User: The target is an Lrp/AsnC family transcriptional regulator from Enterobacteriaceae: MIDDNDLKILKRLQSDCRIRLQELAQDIGLSISASRQKLKNLKEKGYIREQVYLLDNEKLGFSLAAFLMLKVSNHSEVCRRAFIDNVCSMDAVVGFFQTTGEYDYLLKVLVNDVKAFDEFYKSLISSVVGVRKIMTSFSMEKIKDTTELPIL

The starting design is a 71-residue minibinder: SDELARELERLALSVARAFVEVNGLELSDVDIDIRVYRYEEGGRRYLEVTAEVRTPDGEVNVFEFHIREAN

Predicted structure:
């Protein structure tokens, strides 16, 4: 069961996971002991999954972002499973969603340049049986892209 | 720019040919139609490149690329 103090802990940690326990306790208005117990419980229950560094894709040369909307004609479970497994194995795919509406799937793809995108696209086509339509939109400006949840 | 449009046309043709190969079709048996469409809206320039592949059974498969050009 998640209370208001648990949410304050989660809100603070998702923006600064290196905060010291004493500072965290002071920020939320709890004792160090109470804060430690809540943090332990949140980790044990899986509300806190992992700690990772966030990387700058532009500085690392991953400068081309593309969004692909796919429509497929073959909806058999065998073909669907094979498609999902193949796309999930592609490192360039950083987001993969089944969507409603005219298209069946949305992919977010992050690569270095157009040549890398071409190679990715050919791999995608080779991996999908029954591709009906793919619409690709390239991202021009990344205005907001955050891992933070809208807590409180 | 004309260079961006040419690059997207090459990509669209490359994708269309890959689609034909993956589906075990012959290039001589399909119609590949590449279209480039440019327009302005709200002072912004847009580029749409579309490859349509018509297979012998009359099906049309579509590969589109949309981008806003730098002004």
């Amino acid at each position: 069961m998640i209370d208001d103090n648990d949410l304050k802990i989660l809100k603070r940690l998702q923006s600064d996971c290196r905060i010291r326990l004493q500072e965290l306790a002071q920020d939320i208005g709890l004792s160090i002991s109470a804060s430690r117990q809540k943090l332990k419980n949140l980790k044990e229950k899986g509300y806190i999954r992992e700690q990772v560094y966030l990387l700058d894709n532009e500085k690392l040369g991953f400068s081309l972002a593309a969004f692909l909307m796919l429509k497929v004609s073959n909806h058999s479970e065998v073909c669907r499973r094979a498609f999902i497994d193949n796309v999930c194995s592609m490192d360039a795919v950083v987001g993969f969603f089944q969507t409603t509406g005219e298209y069946d799937y949305l992919l977010k793809v992050l690569v270095n340049d157009v040549k890398a995108f071409d190679e990715f696209y050919k791999s995608l086509i080779s991996s999908v049986v029954g591709v009906r339509k793919i619409m690709t939109s390239f991202s021009m400006e990344k205005i907001k892209d955050t891992t933070e949840l809208p807590i409180l | 720019s004309d260079e961006l449009a040419r690059e997207l046309e090459r990509l669209a043709l490359s994708v269309a040919r890959a689609f034909v190969e993956v589906n075990g079709l012959e290039l001589s048996d399909v119609d590949i139609d590449i279209r480039v469409y440019r327009y302005e809206e709200g002072g912004r320039r847009y580029l749409e490149v579309t490859a349509e592949v018509r297979t012998p059974d009359g099906e049309v498969n579509v590969f589109e690329f949309h981008i806003r050009e730098a002004n």

How does it sit?

Expert: The binder's first helix lies against the target helix carrying Phe117, Asp118 and Tyr121. Its third strand pairs with the target strand through backbone hydrogen bonds to Arg132, Ile134 and Thr136. Here, residues numbered above 100 belong to the target, and the rest to the binder. All structures and outcomes are computed, not measured.

User: In the first round, is V60T with F63Y favourable?

Expert: No, it is predicted to be unfavourable. Thr60 loses valine's backbone hydrogen bond to Arg132. Tyr63 still rests on Tyr121 and Ile134, though its hydroxyl may suit that greasy patch poorly. Either mutation could be responsible.

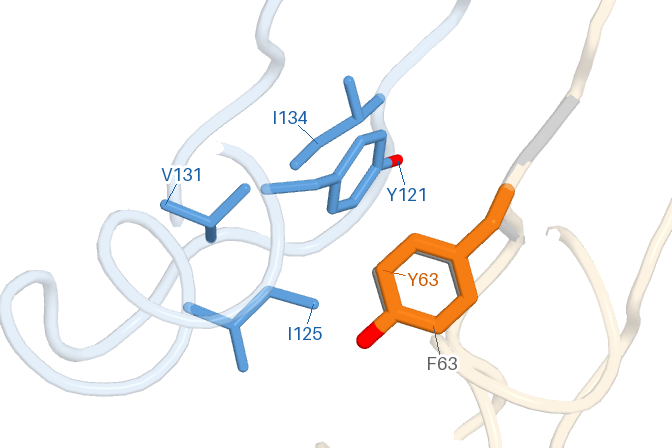
F63Y near target Tyr121, Ile125, Val131 and Ile134, with the old side chain gray, the new orange and the target blue. Each close-up shows one of several predicted models, with close polar atoms joined by dashes; the text follows the consensus of the predictions, so the two can differ.

User: Does L8V with E64L bind more tightly?

Expert: No, predicted binding is weaker. Leu64 keeps the strand pairing and the contact with Met135, but cannot form glutamate's salt bridge to Lys133, a plausible cost. In the helix, Val8 loses leucine's faint touch on Phe138.

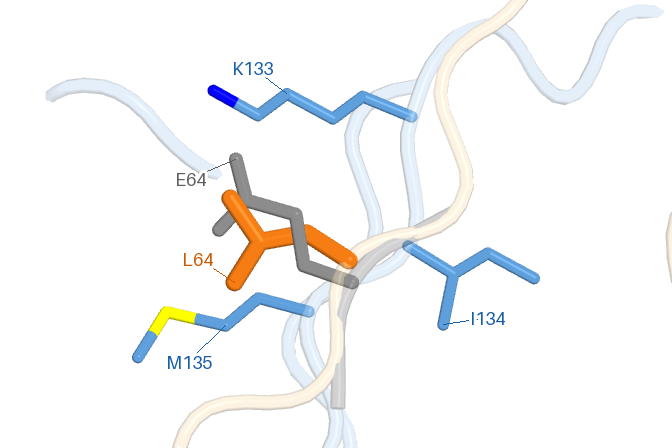
E64L beside target Lys133, Ile134 and Met135.

User: Would you expect N61L to destabilise the complex?

Expert: Yes, the model suggests so. Asn61 only grazes Val131 and Arg132. Leucine presses against Arg132, but His66 loses contact with Met135, so the branched side chain may shift the strand.

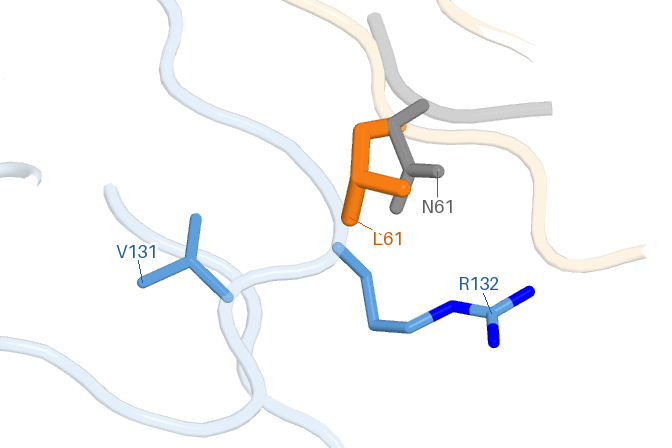
N61L beside target Val131 and Arg132.

User: Does V62Y retain less affinity?

Expert: No, predicted affinity is about the same. Tyrosine keeps valine's backbone bonds to Arg132 and Ile134 and its contact with Lys133, so the main chain probably matters most here. Binder Phe19 also reaches Val131, without evident benefit.

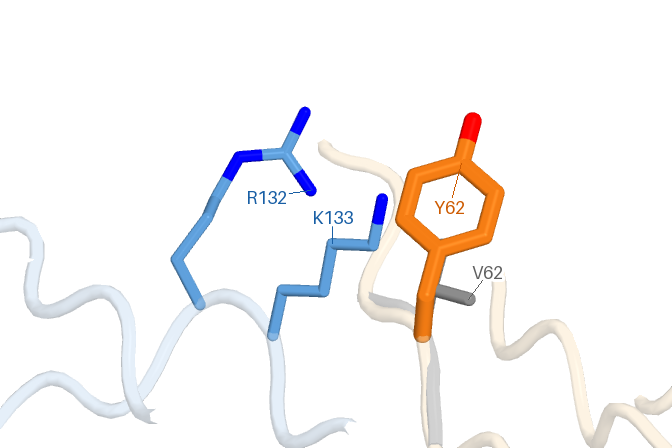
V62Y beside target Arg132 and Lys133.

User: Does N61A outperform the starting design?

Expert: Yes, it is predicted to, and it becomes the parent for further mutations. Alanine, like asparagine, only brushes Val131 and Arg132, while Phe19 gains contact with Ile125. Given the leucine result, a small side chain may let the binder settle better.

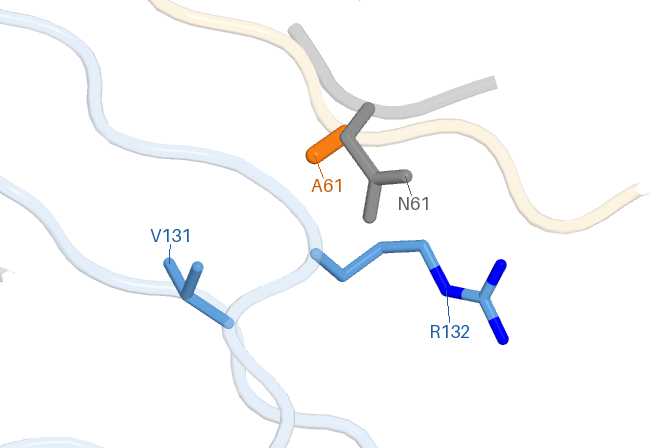
N61A beside target Val131 and Arg132.

User: Are E7K, V60S and F65L favourable together?

Expert: No, they are computed to be unfavourable. Lys7 loses glutamate's contact with Val114, and Ser60 remains peripheral. Leu65 keeps Thr136 and Phe138 but no longer reaches Tyr121. Lost packing may explain the decline.

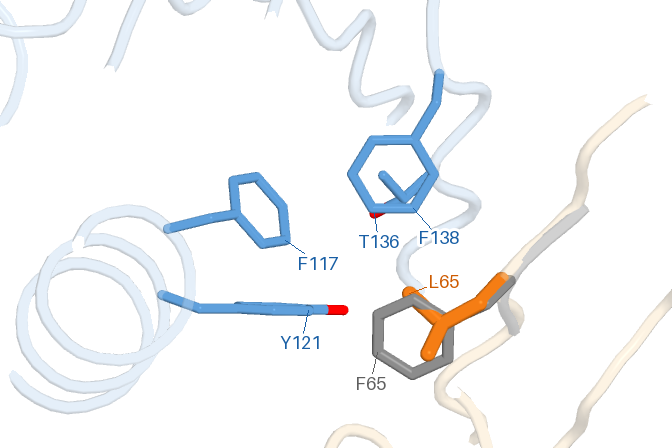
F65L amid target Phe117, Tyr121, Thr136 and Phe138.

User: Does combining V15F, V22T and F65M tighten binding?

Expert: Yes, predicted binding is tighter, and this becomes the parent. Valine at 15 touches Tyr121 and Ile125, whereas phenylalanine spans Phe117, Asp118 and Tyr121. Met65 keeps only Phe138, and Thr22 adds Ile125 to its Ser126 contact. The helix may be taking over packing from the strand.

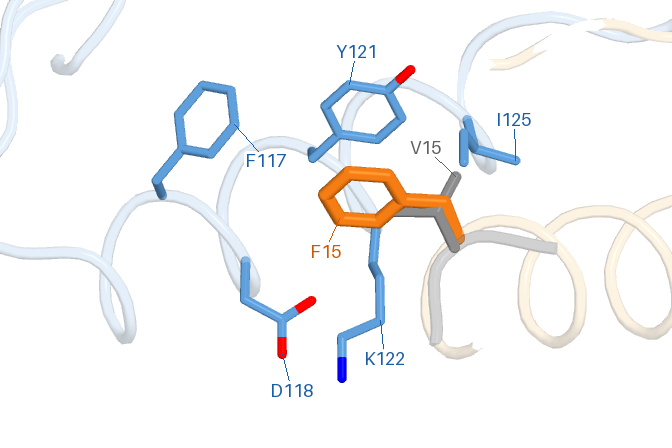
V15F amid target Phe117, Asp118, Tyr121, Lys122 and Ile125.

User: Would H66I destabilise the complex?

Expert: No, modelled stability barely changes. Both residues bond to Thr136 through the backbone, which probably explains the tolerance. A salt bridge from Glu59 to Arg132 appears without a clear gain.

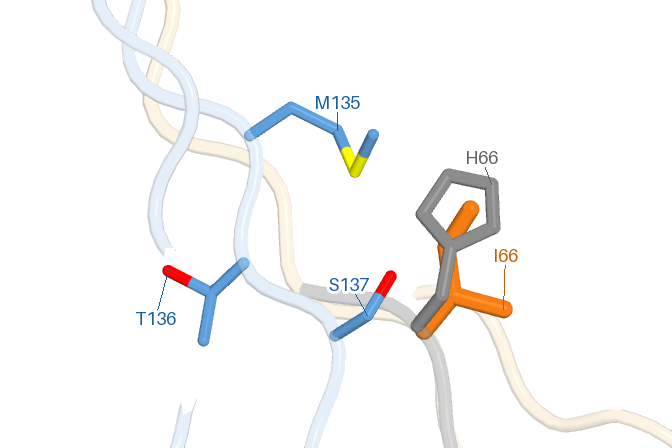
H66I beside target Met135, Thr136 and Ser137.

User: Does E59D with M65F lose affinity?

Expert: No, predicted affinity holds level. Asp59 loses a marginal touch on Arg132. Phe65 adds Phe117 and Thr136 to methionine's Phe138 contact, but Ala18 leaves Lys122 and Ile125, so gains and losses may cancel.

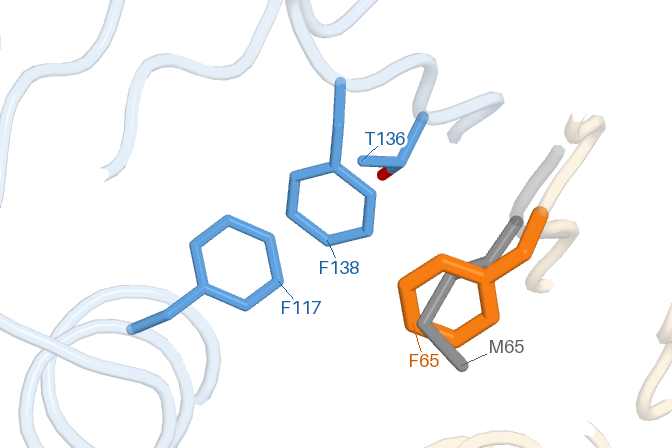
M65F beside target Phe117, Thr136 and Phe138.

User: Do F63T, E64D and R68E together outperform the parent?

Expert: No, they underperform in the predictions. Thr63 hydrogen-bonds to Tyr121 but gives up phenylalanine's packing against Tyr121, Ile125, Val131 and Ile134. Asp64 keeps its charge yet loses Lys133 and Met135, presumably being too short. Position 68 touches Met140 either way.

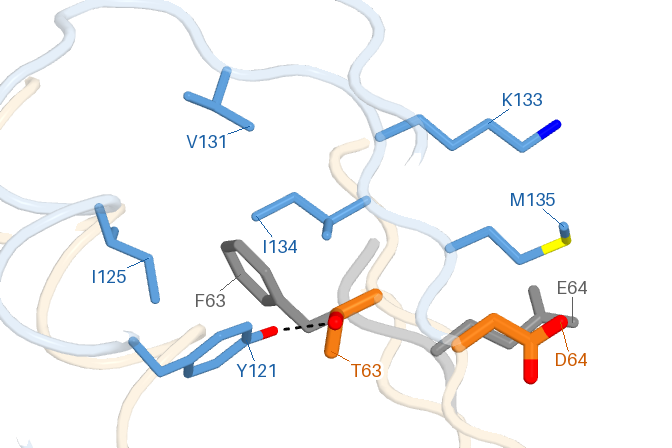
E64D and F63T near target Tyr121, Ile125, Val131, Lys133, Ile134 and Met135.

User: Is L11F favourable?

Expert: No, it is predicted to be strongly unfavourable. The ring trades leucine's Val114 contact for Phe117 and Tyr121. Binder Phe15 loses Phe117 and Asp118, and Ser14 loses its hydrogen bond to Asp118, suggesting crowding along the helix.

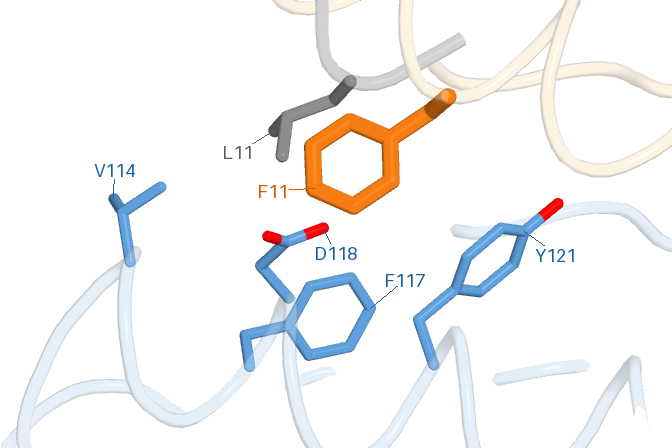
L11F amid target Val114, Phe117, Asp118 and Tyr121.

User: Do F15V, T22L and H66I tighten binding?

Expert: No, predicted binding is much weaker. Val15 trades Phe117 and Asp118 for Ile125, and with methionine at 65, neither position supplies a ring. Leu22 keeps threonine's partners but may contribute to the loss. Ile66 gains Met135 and a backbone bond to Phe138, and is neutral alone.

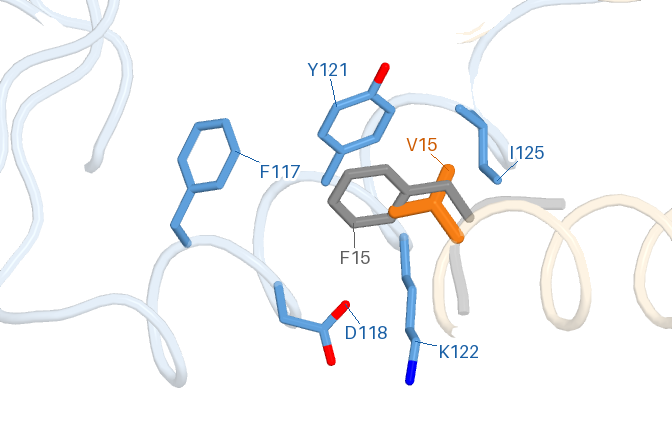
F15V amid target Phe117, Asp118, Tyr121, Lys122 and Ile125.

User: Would T22V destabilise the complex?

Expert: No, computed stability stays about the same. Valine still meets Ser126, although both it and Ala18 lose Ile125. Threonine's hydroxyl therefore seems dispensable in this parent.

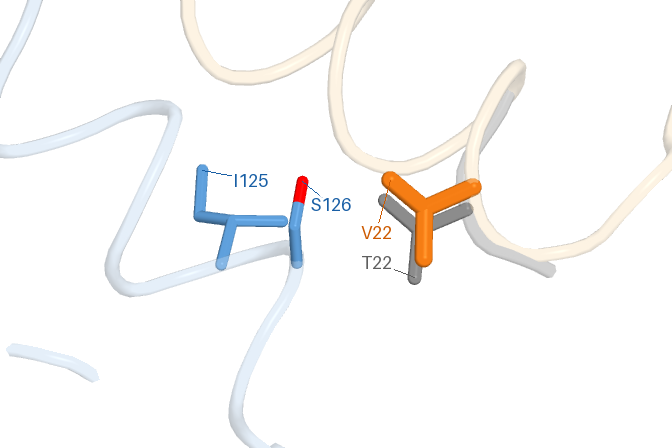
T22V beside target Ile125 and Ser126.

User: Does F15M with E64K retain less affinity?

Expert: Yes, far less, according to the model. Met15 keeps only Tyr121 of the ring's partners. Lys64 preserves the strand pairing but loses the salt bridge, putting a positive charge near Lys133. Both mutations could hurt.

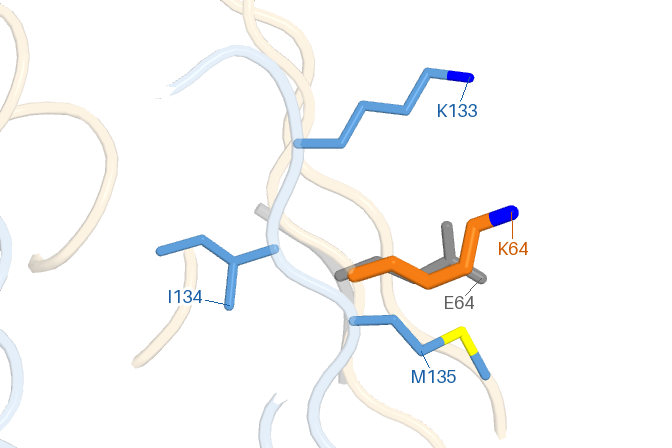
E64K beside target Lys133, Ile134 and Met135.

User: Does F15G with M65F outperform the parent?

Expert: Yes, it is predicted to, and it becomes the parent. Gly15 scarcely touches the target, while Phe65 extends beyond Phe138 to Phe117, Tyr121 and Thr136. Leu11 regains Phe117, and His66 bonds to Ser137 through the backbone. M65F with E59D gives no gain while Phe15 is present, so removing that ring may make room.

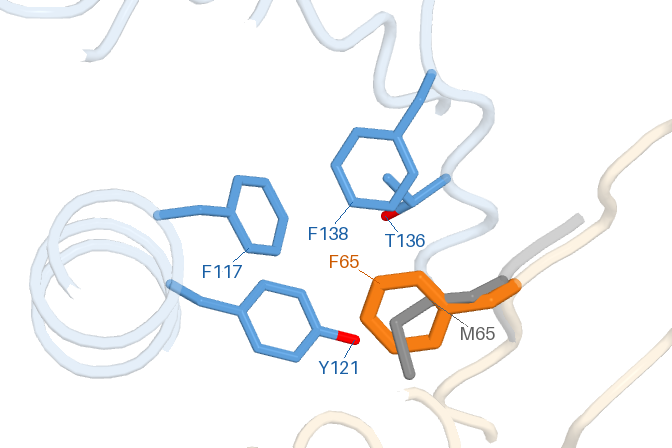
M65F amid target Phe117, Tyr121, Thr136 and Phe138.

User: Is L8M with L11Y favourable?

Expert: No, the prediction is unfavourable. Met8 makes firmer contact with Phe138, and Tyr11 adds Phe138 to leucine's partners, while Glu7 loses Val114. The extra contacts don't explain the decline, though a ring at 11 may again be too bulky.

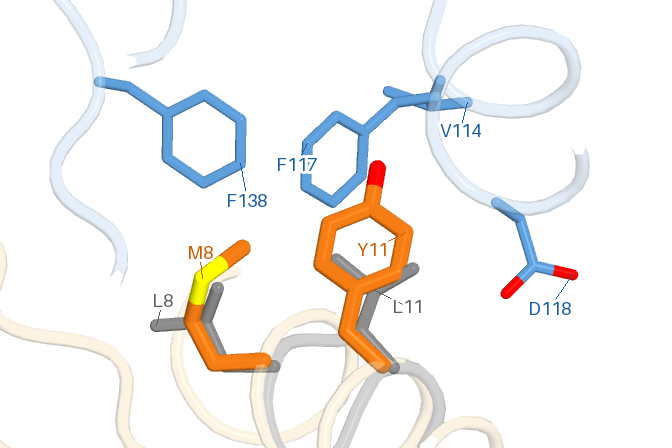
L11Y and L8M near target Val114, Phe117, Asp118 and Phe138.

User: Do A18R, F63G and F65Y tighten binding?

Expert: No, modelled binding is much weaker. Arg18 hydrogen-bonds to Ser126 and the Lys122 backbone, but sits near that lysine's positive charge. Gly63 gives up the ring's hydrophobic packing, and Tyr65 loses Tyr121. The strand pairing also shifts: Val62 loses its bonds to Arg132 and Ile134, while Ala61 pairs with Arg132.

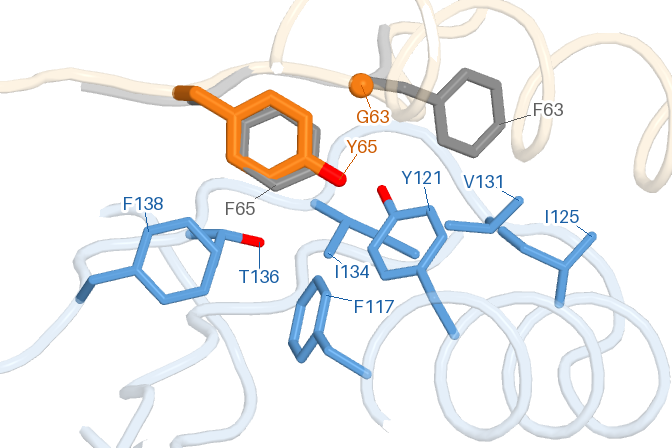
F65Y and F63G near target Phe117, Tyr121, Ile125, Val131, Ile134, Thr136 and Phe138.

User: Would L8F, L11F and A70E destabilise the complex?

Expert: Yes, that is the prediction. Phe8 leans on Phe138, Phe11 keeps leucine's partners, and Glu70, in a loop, just reaches Met140. However, Glu7 loses Val114, His66 loses Ser137 and Ile67 loses Phe138, so the rings may displace existing contacts.

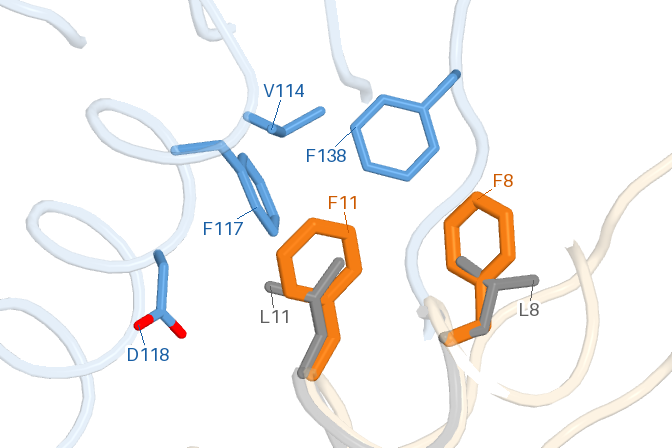
L11F and L8F near target Val114, Phe117, Asp118 and Phe138.

User: Which design is best overall?

Expert: The one carrying V15G, V22T and N61A, which has a confidently modelled interface and is predicted to bind far better than the start: SDELARELERLALSGARAFVETNGLELSDVDIDIRVYRYEEGGRRYLEVTAEVRTPDGEVAVFEFHIREAN

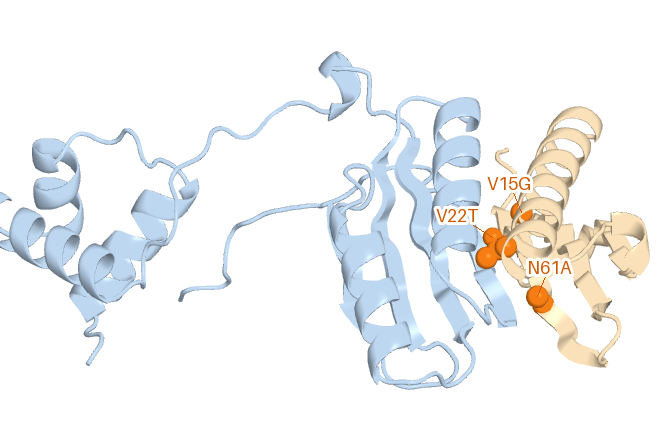
The final complex, with the target pale blue, the binder pale orange and side chains that differ from the start as orange spheres.

User: What does this target want from a binder?

Expert: The predictions favour a strand paired with Arg132, Ile134 and Thr136 through binder positions 62, 64 and 66, where 62 and 66 tolerate some substitution. They favour phenylalanine at 63 against Tyr121, Ile125, Val131 and Ile134, and glutamate at 64 to reach Lys133, although both inferences rest on combined mutations. A ring against Phe117 and Tyr121 also appears useful, best supplied by Phe65 with glycine at 15.

On the helix, the best model has Leu11 against Val114, Phe117 and Asp118, Ser14 hydrogen-bonded to Asp118, and threonine at 22 beside Ser126. Position 61 does best as a small alanine. The predictions argue against aromatics at 11, leucine at 61, shrinking Phe63, and shortening, neutralising or reversing the charge of Glu64.